# Nanobody design against a DUF1830 domain-containing protein

The target was a DUF1830 domain-containing protein from Cyanophyceae.

Target sequence: MEISVLPLVANHATTGLCYYQNATSQVQLLRIRQTLEKVIFPGDRILFHAAPEDTLDIYSSTPTGFMQIDRIACSQLQVIES

Starting nanobody, numbered sequentially: QVKLQQSGGGLVQPGGSLRLSCAASESIFDSYLRGWYRQAPGNQRELVATITRTGYQSYADSVKGRFTISRDNAKNTVYLQMNNLEPGDTAVYYCNLFPDPEKPLFAAYWGQGTQVTVSS

In silico complex, binder last:
């Protein structure tokens, strides 16, 4: 039996570890309302904690600003632990 | 209306350091992103570093480990510390406020540009 150290989230919303990679050639802004706001360059990967009901908004850079290109439920981004 | 004033730059030898500054005429705390671009002659303008409102820093691979973006919200200023400079870093550097998708701040919020020249 292996025992691993798991993060404990005490507050309330149950969160899990999520993964996203910017597989595009453009800089992206990632947002989860109220909890996450990060910029990732092409090819970069990010690990973050989110509740399954959270949604990740993905904006891609354009010459005039940022334009939303996707919205993904964080339940779809959860990492499967072994 | 936000105006961005750049300072710093100049001529340095390979391995040298420079610090670029970009001061805003108003508080930029509410701006979504602050970034540094560069453009060498004959090339497209490329983004090299960003810092979010909350302080999250991101870098292009070509500058990771050598450049550091930082901010001083009390002075409405964003900085780019450039260490271990190489001839390939020669370019005009521009600071920019990236628009919030709900509050777009367009290209009118670009700095005037500052030349960085790295020559042996």
């Amino acid at each position: 039996m292996e025992i691993s150290v798991l993060p404990l989230v005490a507050n309330h919303a149950t969160t899990g570890l999520c993964y996203y990679q910017n597989a595009t050639s453009q800089v992206q802004l990632l947002r989860i309302r109220q909890t996450l706001e990060k910029v990732i360059f092409p090819g970069d990967r990010i690990l973050f904690h989110a509740a399954p009901e959270d949604t990740l908004d993905i904006y891609s850079s354009t010459p005039t600003g940022f334009m939303q290109i996707d919205r993904i439920a964080c339940s779809q981004l959860q990492v499967i632990e072994s | 209306q936000v105006k961005l004033q750049q300072s710093g730059g100049g001529l340095v030898q390979p391995g040298g350091s420079l610090r670029l500054s970009c001061a805003a005429s108003e508080s930029i705390f509410d701006s979504y992103l602050r970034g540094w671009y560069r453009q060498a002659p004959g090339n497209q303008r490329e983004l090299v570093a960003t810092i979010t409102r909350t302080g999250y820093q991101s870098y292009a691979d070509s500058v990771k480990g050598r450049f550091t973006i930082s901010r001083d919200n009390a002075k409405n200023t964003v900085y780019l510390q450039m260490n271990n400079l190489e001839p390939g870093d020669t370019a005009v550097y521009y600071c920019n406020l990236f628009p919030d998708p709900e509050k777009p701040l367009f290209a009118a919020y670009w700095g005037q540009g500052t030349q960085v020249t790295v020559s042996s």

Every structure and binding outcome described here was computed, and none was measured.

## CDR1, CDR2 and the target surface around Val39

Design 1. Per the model, S58F probably lowered affinity relative to the parent sequence, here the starting nanobody. Ser58 in CDR2 had hydrogen-bonded to the backbone of target Val39 and rested against that residue and target Phe41. The variant had no reliable bound structure. Phenylalanine lacks the hydroxyl and may also have been too large for a site so near the target backbone.

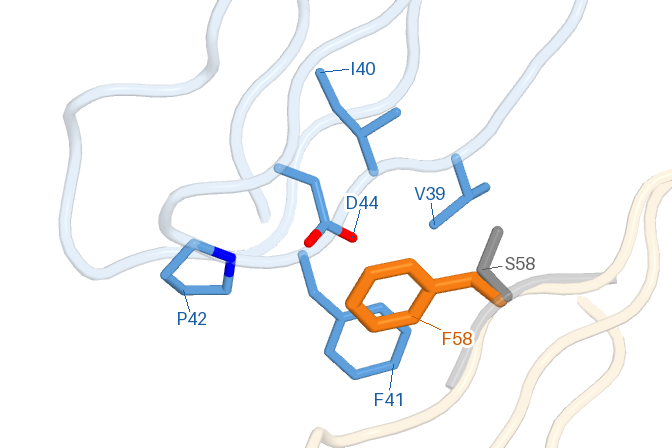
S58F overlaid on the parent pose near target Val39 and Phe41, with the old side chain gray, the new one orange and target residues blue. Dashes in these pictures mark polar contacts in a single prediction; some don't hold up in repeat predictions, and the text doesn't count them.

Design 2. The L33V/S58M/F106L variant looked like a worse binder than the parent sequence in the prediction, and its placement was uncertain. Leu33 in CDR1 had packed against target Val39 and Phe66, while Phe106 in CDR3 had no consistent partner. Shortening residue 33 or losing the Ser58 hydrogen bond could each have contributed.

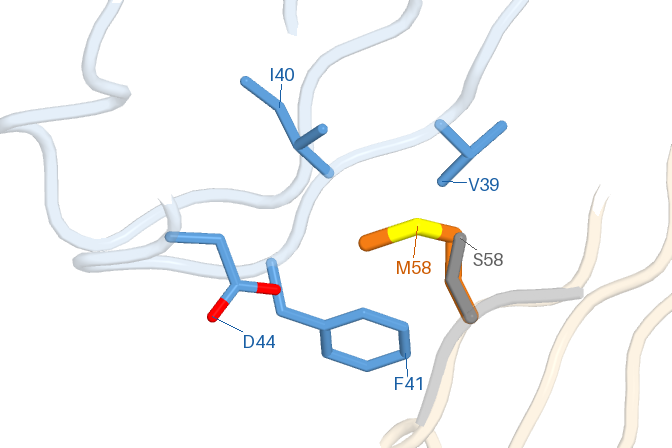
S58M overlaid on the parent pose beside target Val39, Ile40 and Phe41.

Design 3. Y32D likely disfavored complex formation, as modelled. Tyr32 in CDR1 had lain against target Leu29, Arg31 and Glu37, hydrogen-bonding to the last two. No dependable pose emerged for aspartate, which was probably too short to replace the ring and may have been repelled by target Glu37.

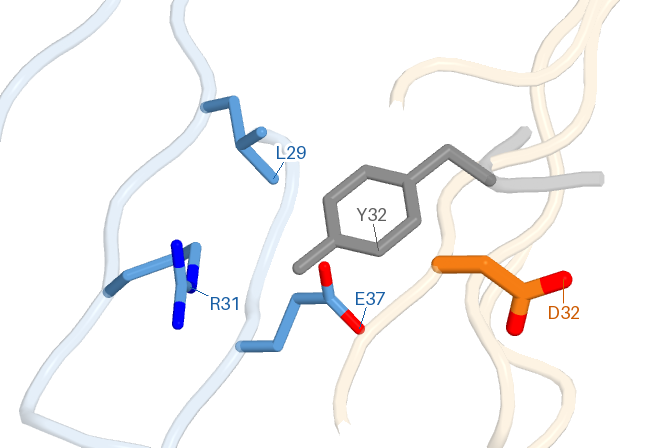
Y32D with target Leu29, Arg31 and Glu37.

## The loops facing target Lys38 and Phe66

Design 4. Note on Y56F/F98N/P99Y: it weakened predicted affinity. In the parent sequence, Tyr56 in CDR2 leaned on target Lys38, Phe98 in CDR3 met target Phe66, and binder Pro99 made no lasting contact. The variant could not be placed with confidence. Loss of the aromatic pairing or of proline's constraint on the loop were plausible causes, but the mutations were not separated.

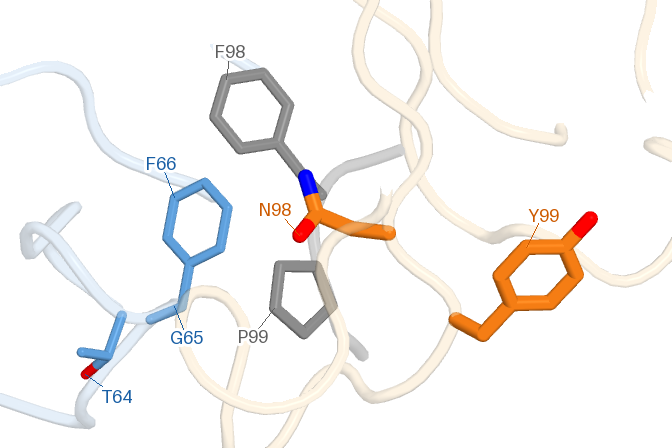
F98N and P99Y overlaid on the parent pose near target Thr64, Gly65 and Phe66.

Design 5. According to the model, S58F/Y59I/P101D probably reduced affinity, and it left the binding mode unclear. Binder Tyr59 had only grazed target Phe41, whereas Pro101 in CDR3 had sat against target Leu29 and target Tyr59. S58F had already been unfavorable alone, and a charge on the largely nonpolar patch under residue 101 may have been a further liability.

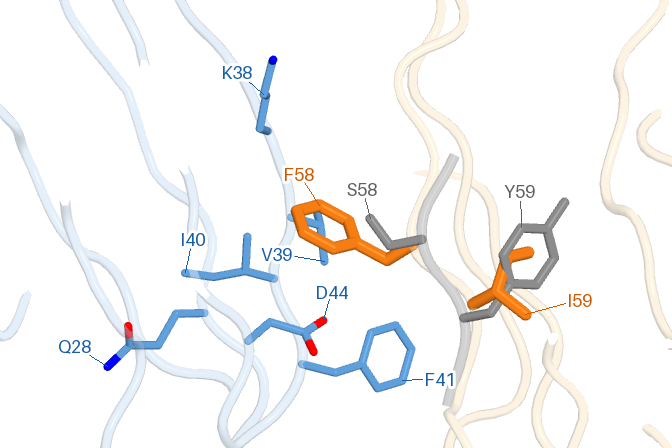
S58F and Y59I overlaid on the parent pose near target Val39, Phe41 and Asp44.

Design 6. The modelled L33G/T54N/Y59P variant looked like a poorer binder than the parent sequence and gave no trustworthy complex. Glycine removed the side chain that had reached target Val39 and Phe66. Binder Thr54 and Tyr59 had merely brushed target Glu37 and Phe41, respectively, though a proline could have distorted the CDR2 backbone.

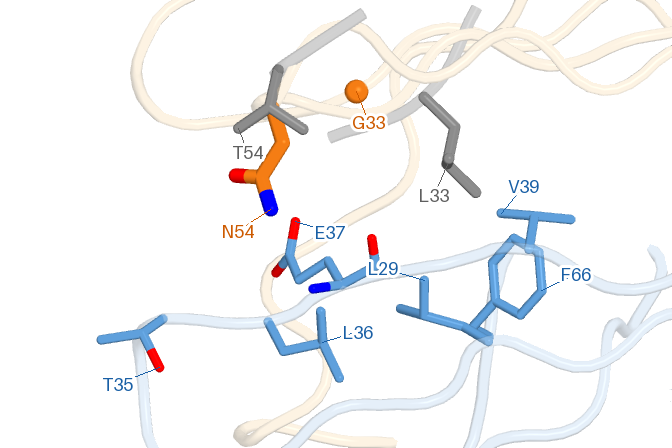
L33G and T54N with target Glu37, Val39 and Phe66.

Design 7. L33F/Y56N/Y59L likely hindered complex formation in the model. It enlarged the residue facing target Val39 and Phe66 and removed the rings beside target Lys38 and Phe41. Crowding at binder position 33 was one possible reason, but there was no firm pose in which to check it.

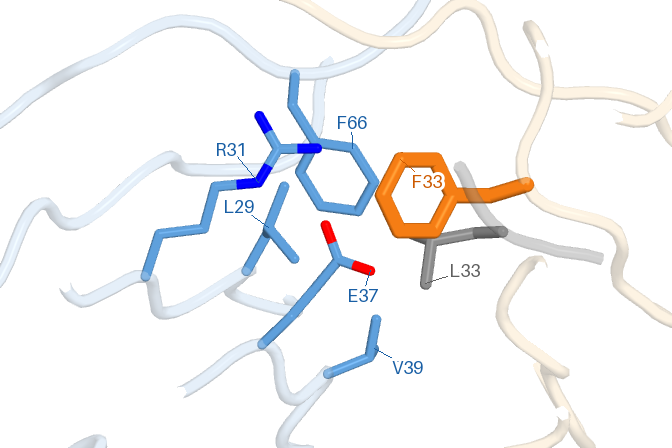
L33F among target Leu29, Val39 and Phe66.

Design 8. Note on Y56S: it left predicted affinity about as it was, and the parent sequence was kept. Where tyrosine had packed against target Lys38, serine only skimmed target Glu37 and Lys38. Binder Gln57 gained a backbone hydrogen bond to target Lys38 and binder Pro101 reached target Phe66, while binder Tyr32 stopped packing against target Glu37. The gains and losses may have cancelled.

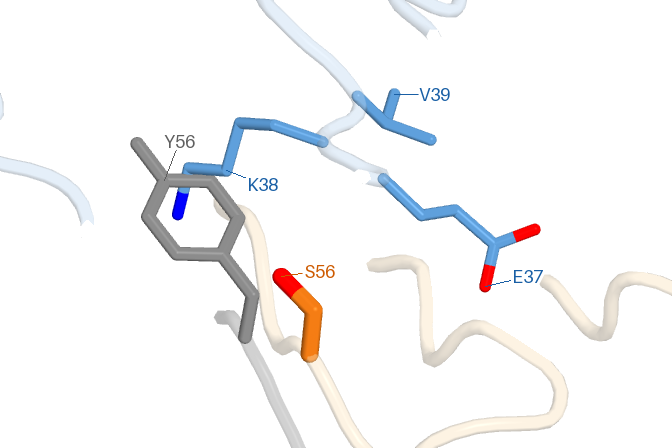
Y56S beside target Glu37, Lys38 and Val39.

## CDR3 at target Leu29 and Arg31

Design 9. Per the model, P101S probably lowered affinity. The proline ring had covered target Leu29 and target Tyr59, and with serine the bound arrangement became uncertain. This single mutation suggested that the site depended on proline's nonpolar surface, its rigidity, or both.

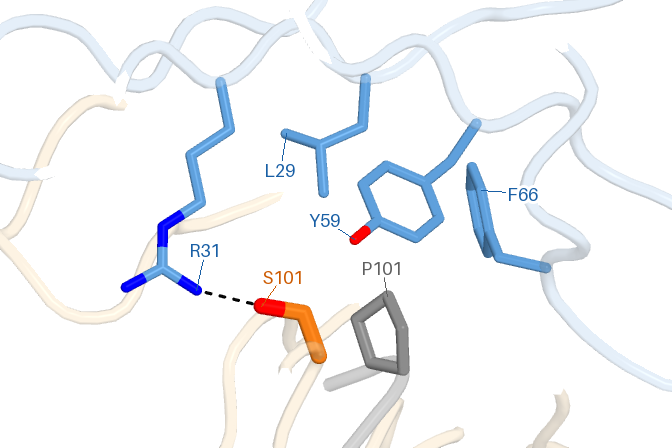
P101S with target Leu29, Arg31, Tyr59 and Phe66.

Design 10. The D100L variant looked like a far better binder than the parent sequence in the prediction, and it was carried forward. Binder Asp100 had formed a salt bridge with target Arg31, whereas leucine made only light contact with target Leu29, Arg31 and Phe66. Its neighbor Pro101 gained packing against target Arg31 and Phe66, and binder Tyr32 lost its packing against target Glu37. Leucine's own contacts hardly explained so large a gain. Possibly, stripping water from aspartate beside this hydrophobic patch had cost more than the salt bridge repaid, and the loop settled better without it.

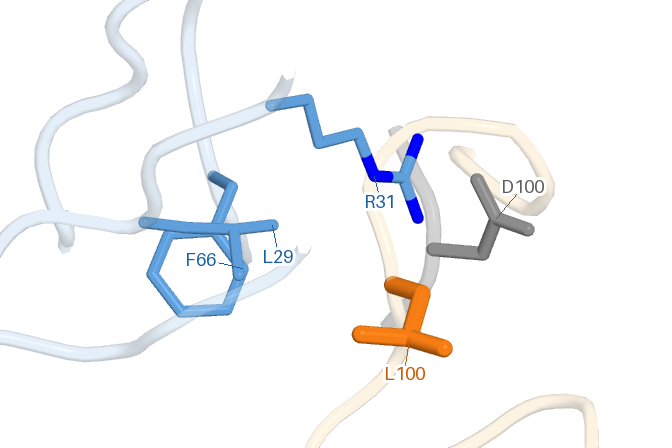
D100L with target Leu29, Arg31 and Phe66.

## The target strand at Glu37 and the turn before Phe66

Design 11. L33M/T52L/F106P likely favored complex formation, as computed, and joined D100L in the parent sequence. Binder Thr52 had scarcely reached target Glu37 and Val39, but Leu52 packed along target Glu37, Lys38 and Val39. Binder Met33 kept the same partners as Leu33, and residue 106 still had no stable contact. Binder Tyr56 gained packing against target Val39 and Leu100 against target Phe66, although binder Glu102 came near the like charge of target Glu37. Fuller nonpolar coverage of the strand by Leu52 was a reasonable explanation, but no design isolated it.

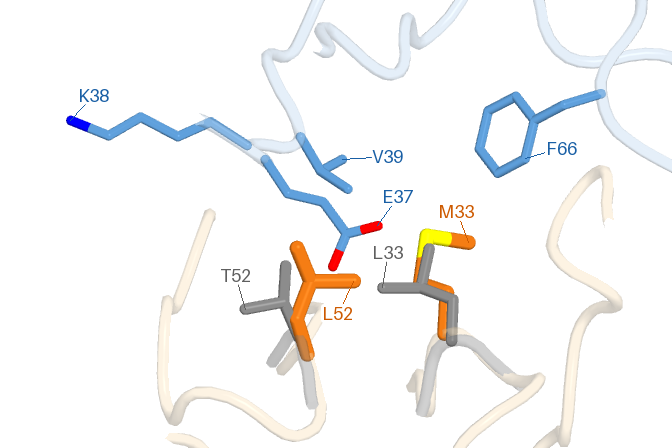
T52L and L33M with target Glu37, Lys38, Val39 and Phe66.

Design 12. Note on P99L: it greatly weakened predicted affinity relative to the new parent sequence, and no convincing pose remained. Binder Pro99 had only glancing contact with target Thr64, Gly65 and Phe66, too little to explain the drop. The proline may instead have shaped CDR3 so that Phe98, Leu100 and Pro101 faced the target.

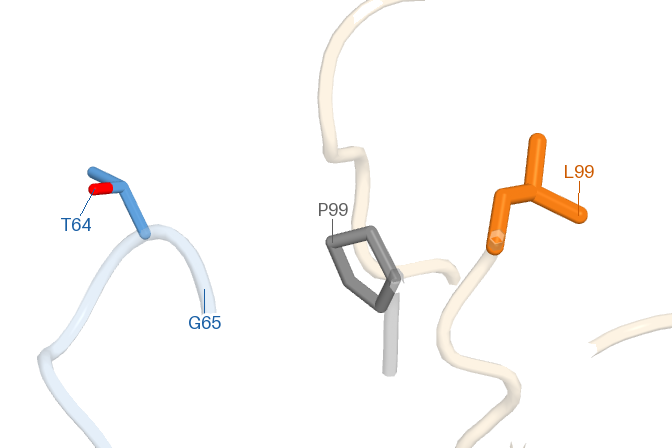
P99L overlaid on the parent pose near target Thr64 and Gly65.

## CDR2 and CDR3 across the target sheet

Design 13. By the model's estimate, S58G/Y59W/L100I probably lowered affinity sharply, and the variant's position was unresolved. Glycine removed the hydroxyl that had bonded to target Val39, and tryptophan added bulk where binder Tyr59 had brushed target Phe41 and Asp44. Isoleucine branches nearer the backbone than leucine and may have fitted less well against target Leu29 and Phe66. Any of these could have been responsible.

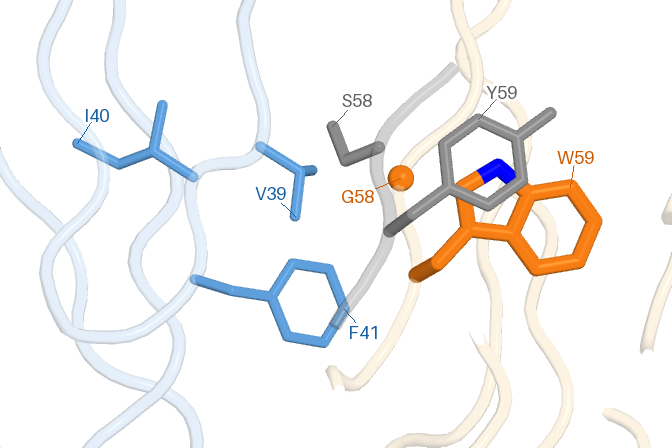
S58G and Y59W with target Val39, Ile40 and Phe41.

Design 14. The Y56F/S58K/P99M variant looked like a far worse binder than the parent sequence, with no well-defined complex in the model. Phenylalanine retained the ring that had met target Lys38 and Val39. The likelier causes were a long, charged lysine replacing the snug Ser58 and the loss of Pro99, as both binder positions had been sensitive to single mutations.

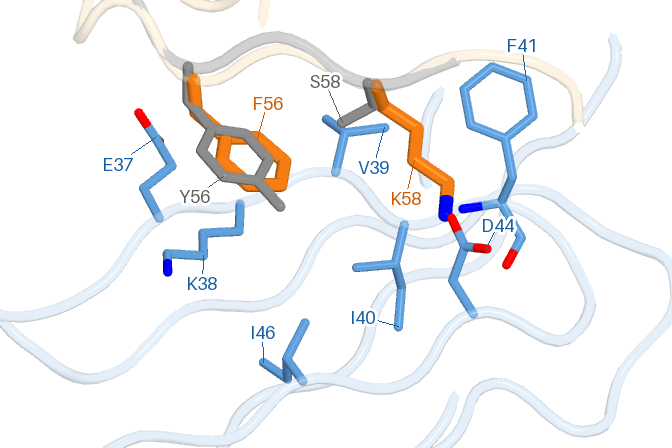
S58K and Y56F overlaid on the parent pose near target Lys38, Val39, Phe41 and Asp44.

Design 15. L52D/S58G/P101N was predicted to disfavor complex formation strongly. Polar side chains replaced binder Leu52, which had lain along target Glu37 to Val39, and binder Pro101, which had contacted target Leu29, Arg31, Tyr59 and Phe66. The Ser58 hydroxyl was also gone. Repulsion between binder Asp52 and target Glu37 may have compounded the lost packing, though the structure was too uncertain to show it.

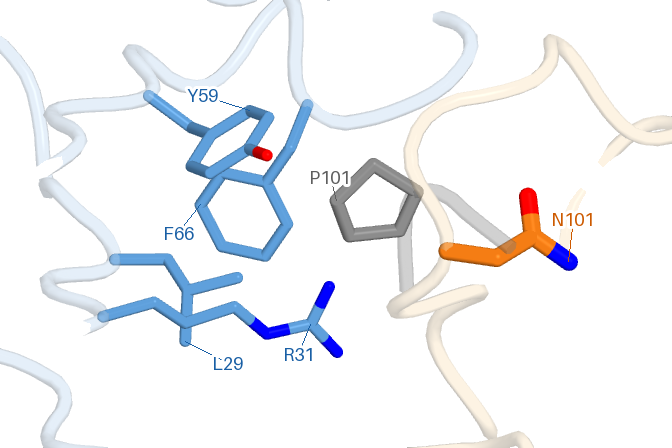
P101N overlaid on the parent pose near target Leu29, Arg31, Tyr59 and Phe66.

Design 16. Note on L100F: it cut predicted affinity steeply. Leucine had nestled against target Leu29 and Phe66, while phenylalanine yielded no credible placement. Hydrophobicity alone therefore seemed insufficient, and the larger, rigid ring probably did not fit.

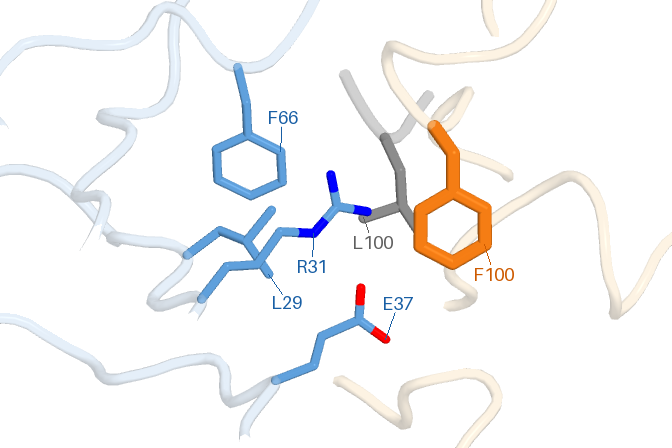
L100F overlaid on the parent pose near target Leu29, Arg31 and Phe66.

Design 17. Per the model, L52P/S58L/Y59F probably lowered affinity by a wide margin, and the new contacts could not be assigned. Proline may have bent CDR2 where Leu52 had covered target Glu37 to Val39, and leucine at 58 could not supply serine's hydrogen bond. Y59F was a milder change at the edge of the interface, but was not tested alone.

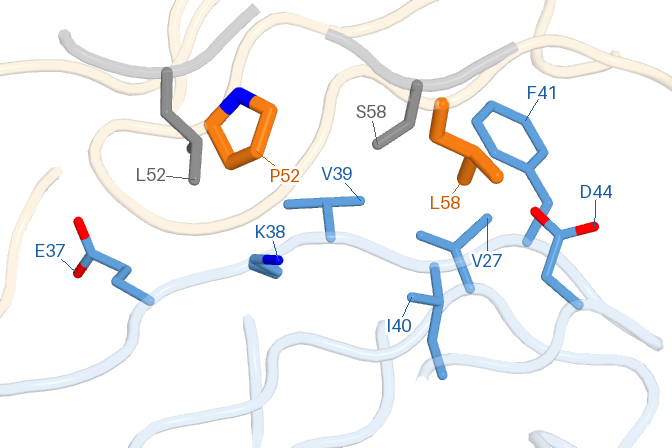
S58L and L52P overlaid on the parent pose near target Glu37, Lys38, Val39 and Phe41.

## The whole interface

The best sequence was design 11, carrying L33M/T52L/D100L/F106P. It was predicted to bind far better than the starting nanobody, with moderate confidence in the modelled interface.

Final sequence: QVKLQQSGGGLVQPGGSLRLSCAASESIFDSYMRGWYRQAPGNQRELVATILRTGYQSYADSVKGRFTISRDNAKNTVYLQMNNLEPGDTAVYYCNLFPLPEKPLPAAYWGQGTQVTVSS

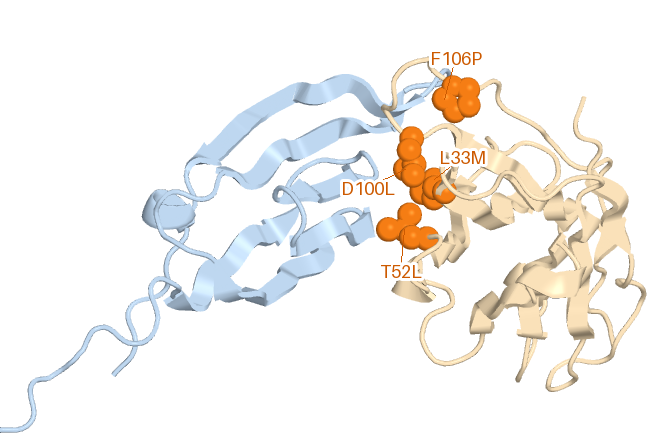
The final complex, with the target pale blue, the binder pale orange and side chains that differ from the start as orange spheres.

The predictions favored nonpolar side chains of suitable size over target Leu29, Val39, Phe41 and Phe66. In CDR3, Phe98, Leu100 and Pro101 covered the patch around target Phe66, probably positioned by Pro99. Binder Met33 spanned target Val39 and Phe66, Leu52 lay along the target strand, and the small Ser58 hydrogen-bonded to its backbone. Binder Tyr56 tolerated serine in the starting background. There, binder Tyr32 was preferred to aspartate, though it was not among the main final contacts.

Other contacts were never probed by mutation. Binder Leu47, Thr50 and Ala60 packed against target Phe41, while binder Lys64 and Glu102 formed salt bridges with target Asp44 and Arg31, respectively.

Overall, the predictions favored keeping serine at binder position 58 and proline at 99 and 101, with leucine at 100 and, less certainly, flexible hydrophobic residues at 33 and 52. They argued against bulk at 58, polar replacements at 101, and either an aromatic ring or an aspartate at 100, even though the aspartate offered a salt bridge.